# Mutating a minibinder against bacterial phosphinothricin N-acetyltransferase

Target, phosphinothricin N-acetyltransferase: METEKQFTVRMAEEKDAEALLSIYSYYVKHTAVSFDYEVPSLLEFTEKMRDIKKRYPYLVVEESGEVRGYAYAAVFKERVAYDWSVETTIYLNPDYKGRGYGKALYEKLEELLRKQNIQNMNACIACIDVEDEYLTNDSPRFHHHMGFQMVGKFHKSGCKFGRWYDMIWMEKIIGDHREPPFPVCPVTEI

Starting binder, 65 residues: MLNVPMDTPKQQYNAMYLLAKIIAEELTGEERERGVRKLQRMTYAYRYAKTNEERKAAFERILGE

All structures and binding effects described here were computed, and none was measured.

The site consisted mostly of target loops. Binder helix 1 lay along a proline-rich stretch, with Tyr13, Met16, Tyr17, Ala20 and Ile23 covering the target from Pro180 to Cys185. Helix 2 met the same stretch through Arg32, Leu39 and Tyr46, while its Tyr44, Arg47 and Tyr48 gathered around target Val80. The starting binder was the first baseline.

## Arg47Ile and Tyr48Glu

Combining Arg47Ile and Tyr48Glu on helix 2 gave a variant that underperformed the baseline in silico. Binder Arg47 had formed a salt bridge with target Asp83 and leaned against Val80 and the like-charged Arg55. Binder Tyr48 had contacted Val80 and hydrogen-bonded to the target's Glu78 backbone. The variant could not be placed reliably, and either mutation may have been responsible.

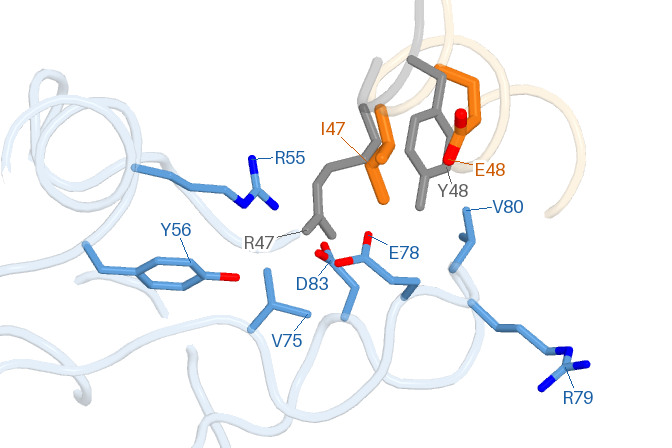
Arg47Ile and Tyr48Glu near target Arg55, Glu78, Val80 and Asp83, with old side chains gray, new ones orange and target residues blue. Dashes in these pictures mark polar contacts in a single prediction; the discussion ignores those that don't recur across predictions.

## Ala20Tyr and Lys21Trp

The helix 1 pair Ala20Tyr and Lys21Trp underperformed in silico. Binder Ala20 had rested against target Phe182, while Lys21 only grazed Arg178 and Phe182. Two large rings may have crowded this loop, although no dependable arrangement emerged to show it.

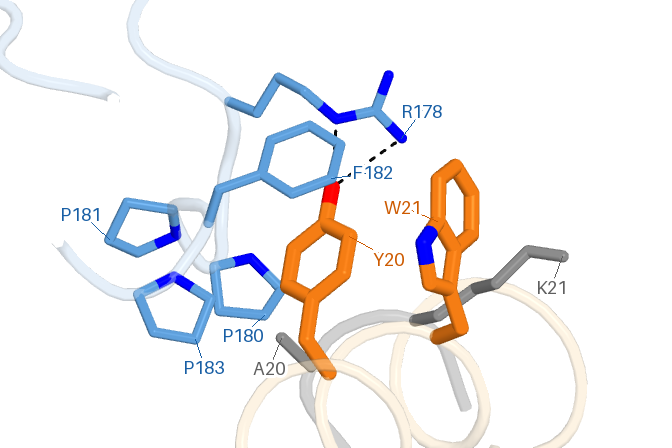
Ala20Tyr and Lys21Trp beside target Arg178 and Phe182.

## Arg47Asp

On its own, Arg47Asp underperformed the baseline in silico, leaving the binding geometry uncertain. An acid might have suited target Arg55, but it also replaced the salt bridge to Asp83 with a likely repulsion. Pairing with Asp83 appeared to matter more.

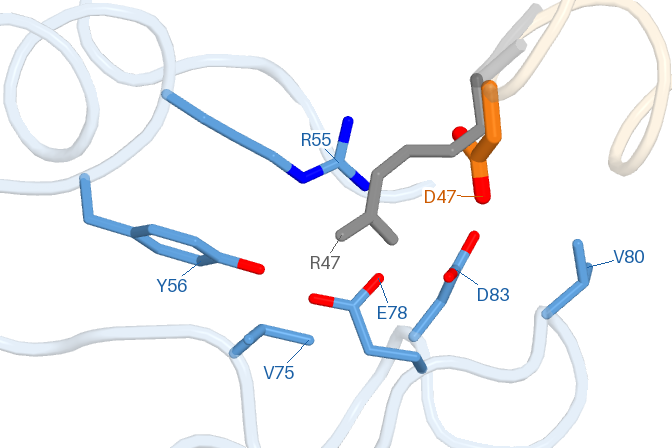
Arg47Asp with target Arg55, Val80 and Asp83.

## Tyr13Met and Arg47Tyr

With Tyr13Met and Arg47Tyr, the binder underperformed in silico. Its Tyr13 had lain across target Pro183, Val184 and Cys185 and hydrogen-bonded to the Pro183 backbone. Methionine offers neither ring nor hydroxyl, and tyrosine lacks arginine's charge. With both helices altered and no trustworthy complex, the costs could not be separated.

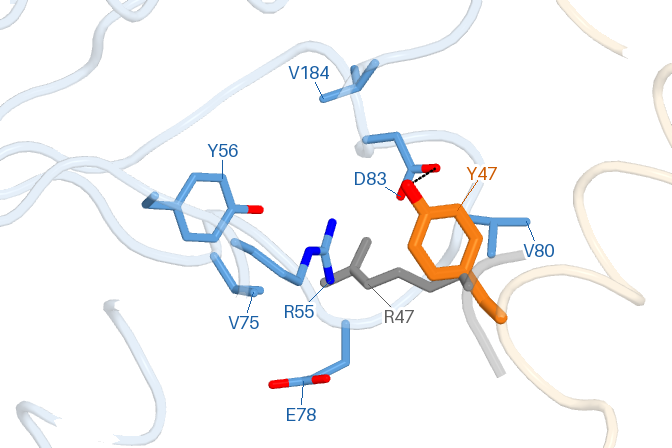
Arg47Tyr among target Arg55, Val80, Asp83 and Val184.

## Ala20Phe

The single mutation Ala20Phe underperformed in silico. A phenyl ring could in principle stack with target Phe182, but the variant found no well-defined position. The alanine methyl had probably used most of the available room.

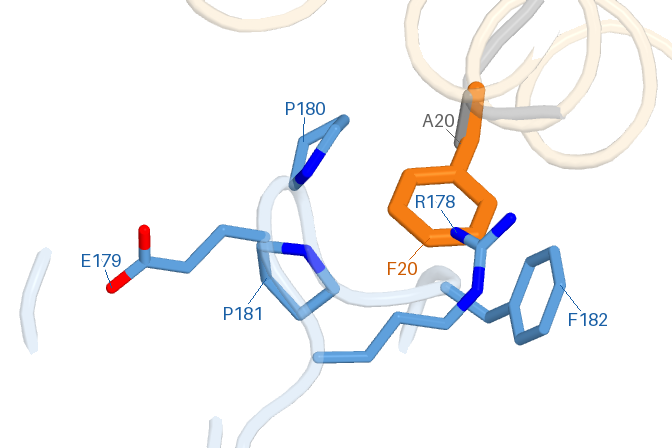
Ala20Phe, overlaid on the baseline pose, near target Arg178, Pro180 and Phe182.

## Ala20Val

Ala20Val also underperformed the baseline in silico, with no reliable placement. Valine is only modestly larger, so the result suggested a close fit against target Phe182. Its branched side chain also suits a helix less well than alanine does.

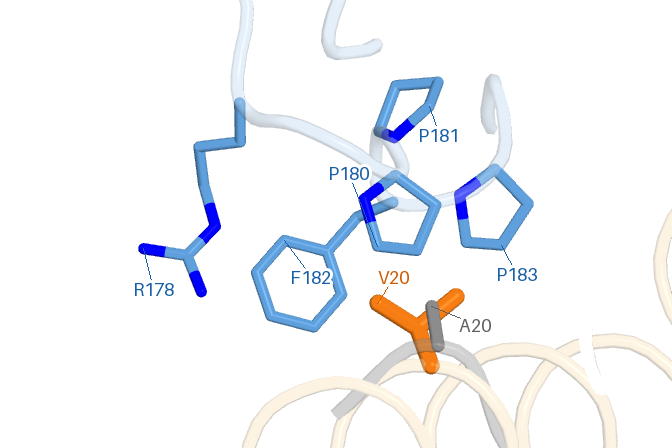
Ala20Val next to target Pro180, Pro181 and Phe182.

## Arg47Thr

In silico, the Arg47Thr variant underperformed, and its orientation was unresolved. Neutral threonine removed the like charge beside target Arg55 but could not form a salt bridge with Asp83. This suggested that losing arginine's reach and charge was costly even without introducing an acid.

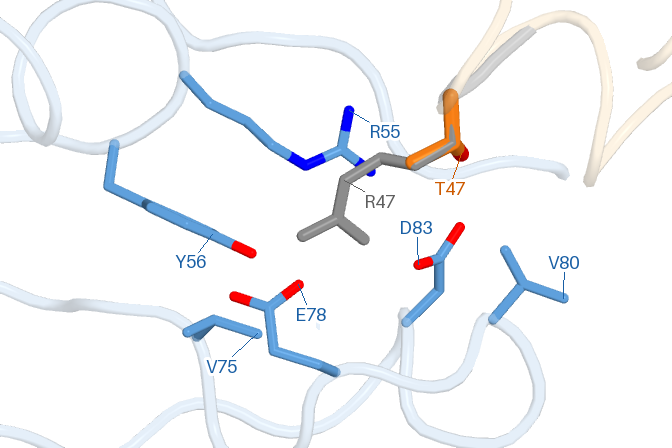
Arg47Thr, superimposed on the baseline pose, with target Arg55, Val80 and Asp83.

## Tyr44Phe and Arg47Leu

Together, Tyr44Phe and Arg47Leu underperformed in silico. Both original binder residues had touched target Val80, yet making them more hydrophobic produced no credible complex. The missing salt bridge was a plausible cause, though removal of the Tyr44 hydroxyl was never tested alone.

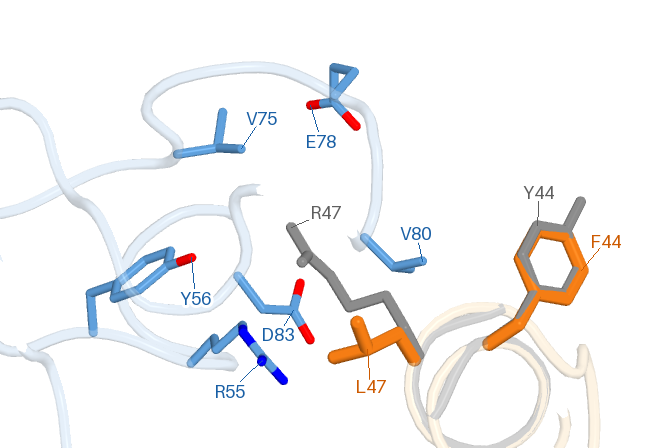
Arg47Leu and Tyr44Phe, laid onto the baseline pose, near target Val80 and Asp83.

## Met16Phe and Arg32Gln

The variant carrying Met16Phe and Arg32Gln underperformed in silico. Binder Met16 had sat against target Pro183, and Arg32 had donated a hydrogen bond to the target's Glu179 backbone. A rigid ring may have fitted less easily than methionine, or glutamine may have fallen short; the predicted complex was too uncertain to tell.

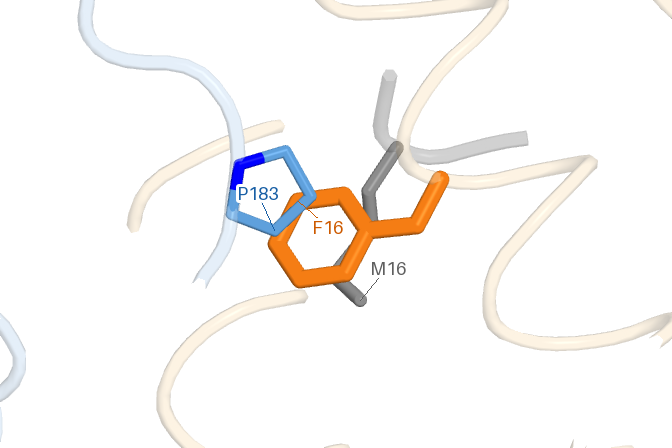
Met16Phe beside target Pro183.

## Tyr17Leu and Ala20Leu

Introducing Tyr17Leu and Ala20Leu left the binder underperforming in silico, without a settled placement. Its Tyr17 had covered target Phe182 and Pro183. Losing that ring may have hurt, as may extra bulk at position 20. The starting binder remained the baseline.

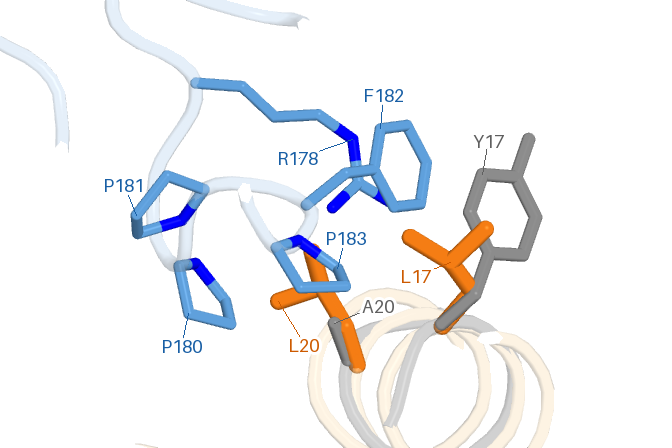
Ala20Leu and Tyr17Leu, overlaid on the baseline pose, with target Phe182 and Pro183.

## Thr43Tyr

Thr43Tyr, on helix 2, outperformed the baseline in silico by a large margin. Threonine had only skimmed target Val80, Asp83 and Trp84. Tyrosine pressed against all of them, reached Pro183 and hydrogen-bonded to Asp83. It apparently filled a gap between the two target loops, offering a ring to the nonpolar surfaces and a hydroxyl to the acid.

Binder Arg47 also settled against Asp83, while Tyr17 lost its contact with target Pro183 and Tyr46 its contact with Pro186. Thr43Tyr was carried forward.

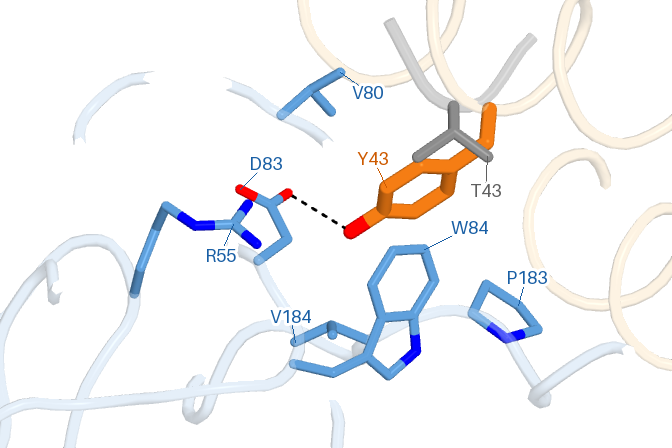
Thr43Tyr among target Val80, Asp83, Trp84 and Pro183.

## Pro9Leu and Tyr46Phe

Adding Pro9Leu and Tyr46Phe gave a variant that outperformed the new baseline in silico. On helix 1, Pro9 had made no lasting contact, whereas leucine reached target Glu189. On helix 2, Tyr46 had been brushing target Val184 and Pro186, and phenylalanine rested more firmly on the nonpolar Pro186 ring.

Binder Lys10 gained a hydrogen bond to the Glu189 backbone, and Tyr43 added contact with Val184. The wider footprint probably helped, though neither mutation could be credited alone. Both were kept.

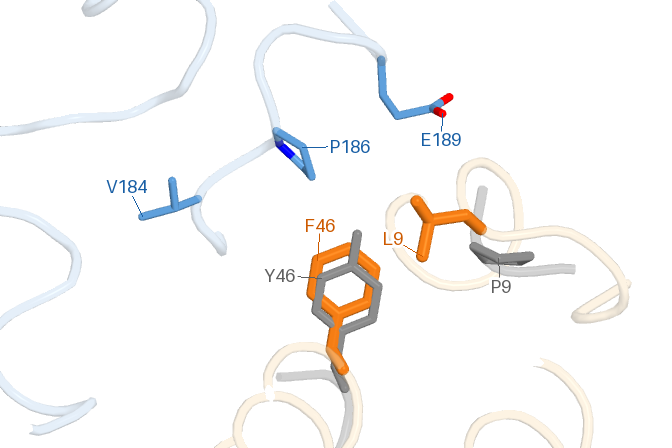
Tyr46Phe and Pro9Leu with target Val184, Pro186 and Glu189.

## Arg47Tyr

Made alone on this baseline, Arg47Tyr underperformed heavily in silico. The arginine had still been salt-bridged to target Asp83 and touching Arg55, and without it the binder had no dependable position. As before, a side chain lacking positive charge seemed unable to substitute. Arg47 stayed.

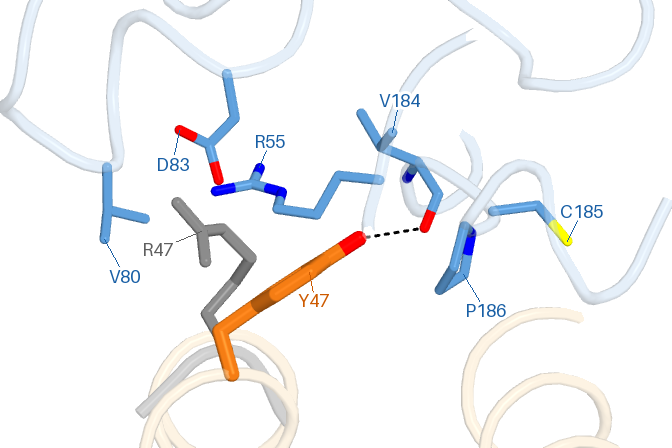
Arg47Tyr near target Arg55, Val80, Asp83 and Pro186.

## Ala24Gly and Tyr48Val

Ala24Gly on helix 1 and Tyr48Val on helix 2 together outperformed the baseline in silico. Glycine, like alanine, only grazed target Arg178, Glu179 and Pro180. Valine gave up the tyrosine's contact with target Val80 and made no steady replacement, so the local contacts did not explain the gain.

Elsewhere, binder Leu9 reached target Pro186, Tyr17 regained Pro183, and the Ala20 backbone hydrogen-bonded to Arg178. Binder Arg47 stopped pressing against target Arg55, although the charges stayed close. Smaller side chains may have let the binder reseat itself. Both mutations joined the baseline.

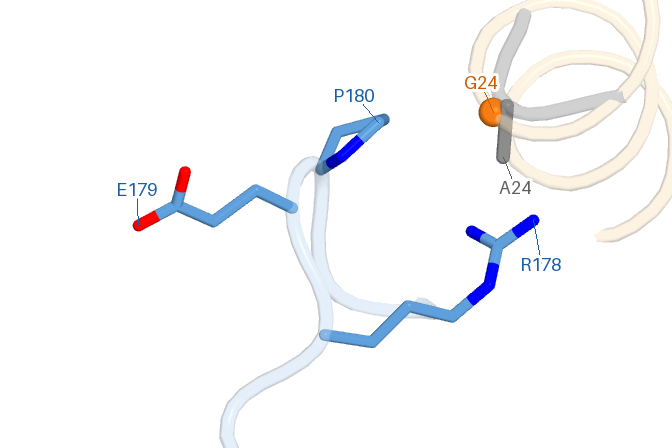
Ala24Gly beside target Arg178, Glu179 and Pro180.

## Tyr13Arg and Tyr43Phe

The combination of Tyr13Arg and Tyr43Phe underperformed in silico by a wide margin. Binder Arg13 formed a salt bridge with target Glu189 and lay against Pro183, Cys185 and Pro186, but lost the Val184 contact and the hydrogen bond to the Pro183 backbone. Binder Phe43 kept Trp84 and Pro183 and gained Pro181, while losing Val80, Val184 and Asp83, hydrogen bond included.

Binder Arg47 gained a hydrogen bond to the target's Glu78 backbone, but Leu9 left Pro186 and Glu189, and Lys10 lost its bond to Glu189. The tyrosine hydroxyls may have held the binder in register, although their effects were not isolated. Neither mutation was kept.

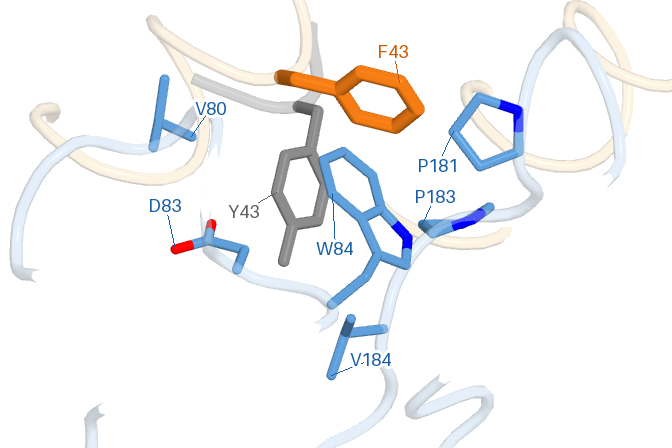
Tyr43Phe among target Val80, Asp83, Trp84, Pro181 and Pro183.

## The final design and what the predictions favored

The best design carried Pro9Leu, Ala24Gly, Thr43Tyr, Tyr46Phe and Tyr48Val. It far outperformed the starting binder in silico, and its interface was predicted with confidence.

Final binder: MLNVPMDTLKQQYNAMYLLAKIIGEELTGEERERGVRKLQRMYYAFRVAKTNEERKAAFERILGE

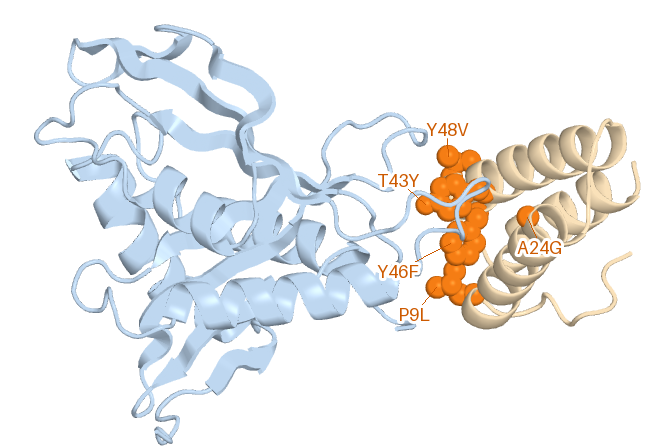
The final complex, with the target pale blue, the binder pale orange and side chains that differ from the start as orange spheres.

The predictions favored a binder that spanned both target loops. On helix 2, that meant a tyrosine at position 43 to bridge them and hydrogen-bond to target Asp83, and an arginine at 47 to pair with the same acid. Binder Tyr44 covered target Val80, and Arg32 held the Glu179 backbone.

Along the proline-rich stretch, the favored side chains were aromatic or hydrophobic: binder Tyr13, Met16 and Tyr17 around target Pro183, Ile23 and Leu39 on Pro180, and a small alanine at 20 against Phe182. Binder Leu9 and Phe46 near target Pro186 were supported only as a pair, as were the smaller Gly24 and Val48.

The predictions argued most clearly against replacing binder Arg47, despite its like-charged neighbor, and against enlarging Ala20. They also disfavored giving up the hydrogen-bonding tyrosines at 13 and 43 together, even in exchange for a new salt bridge.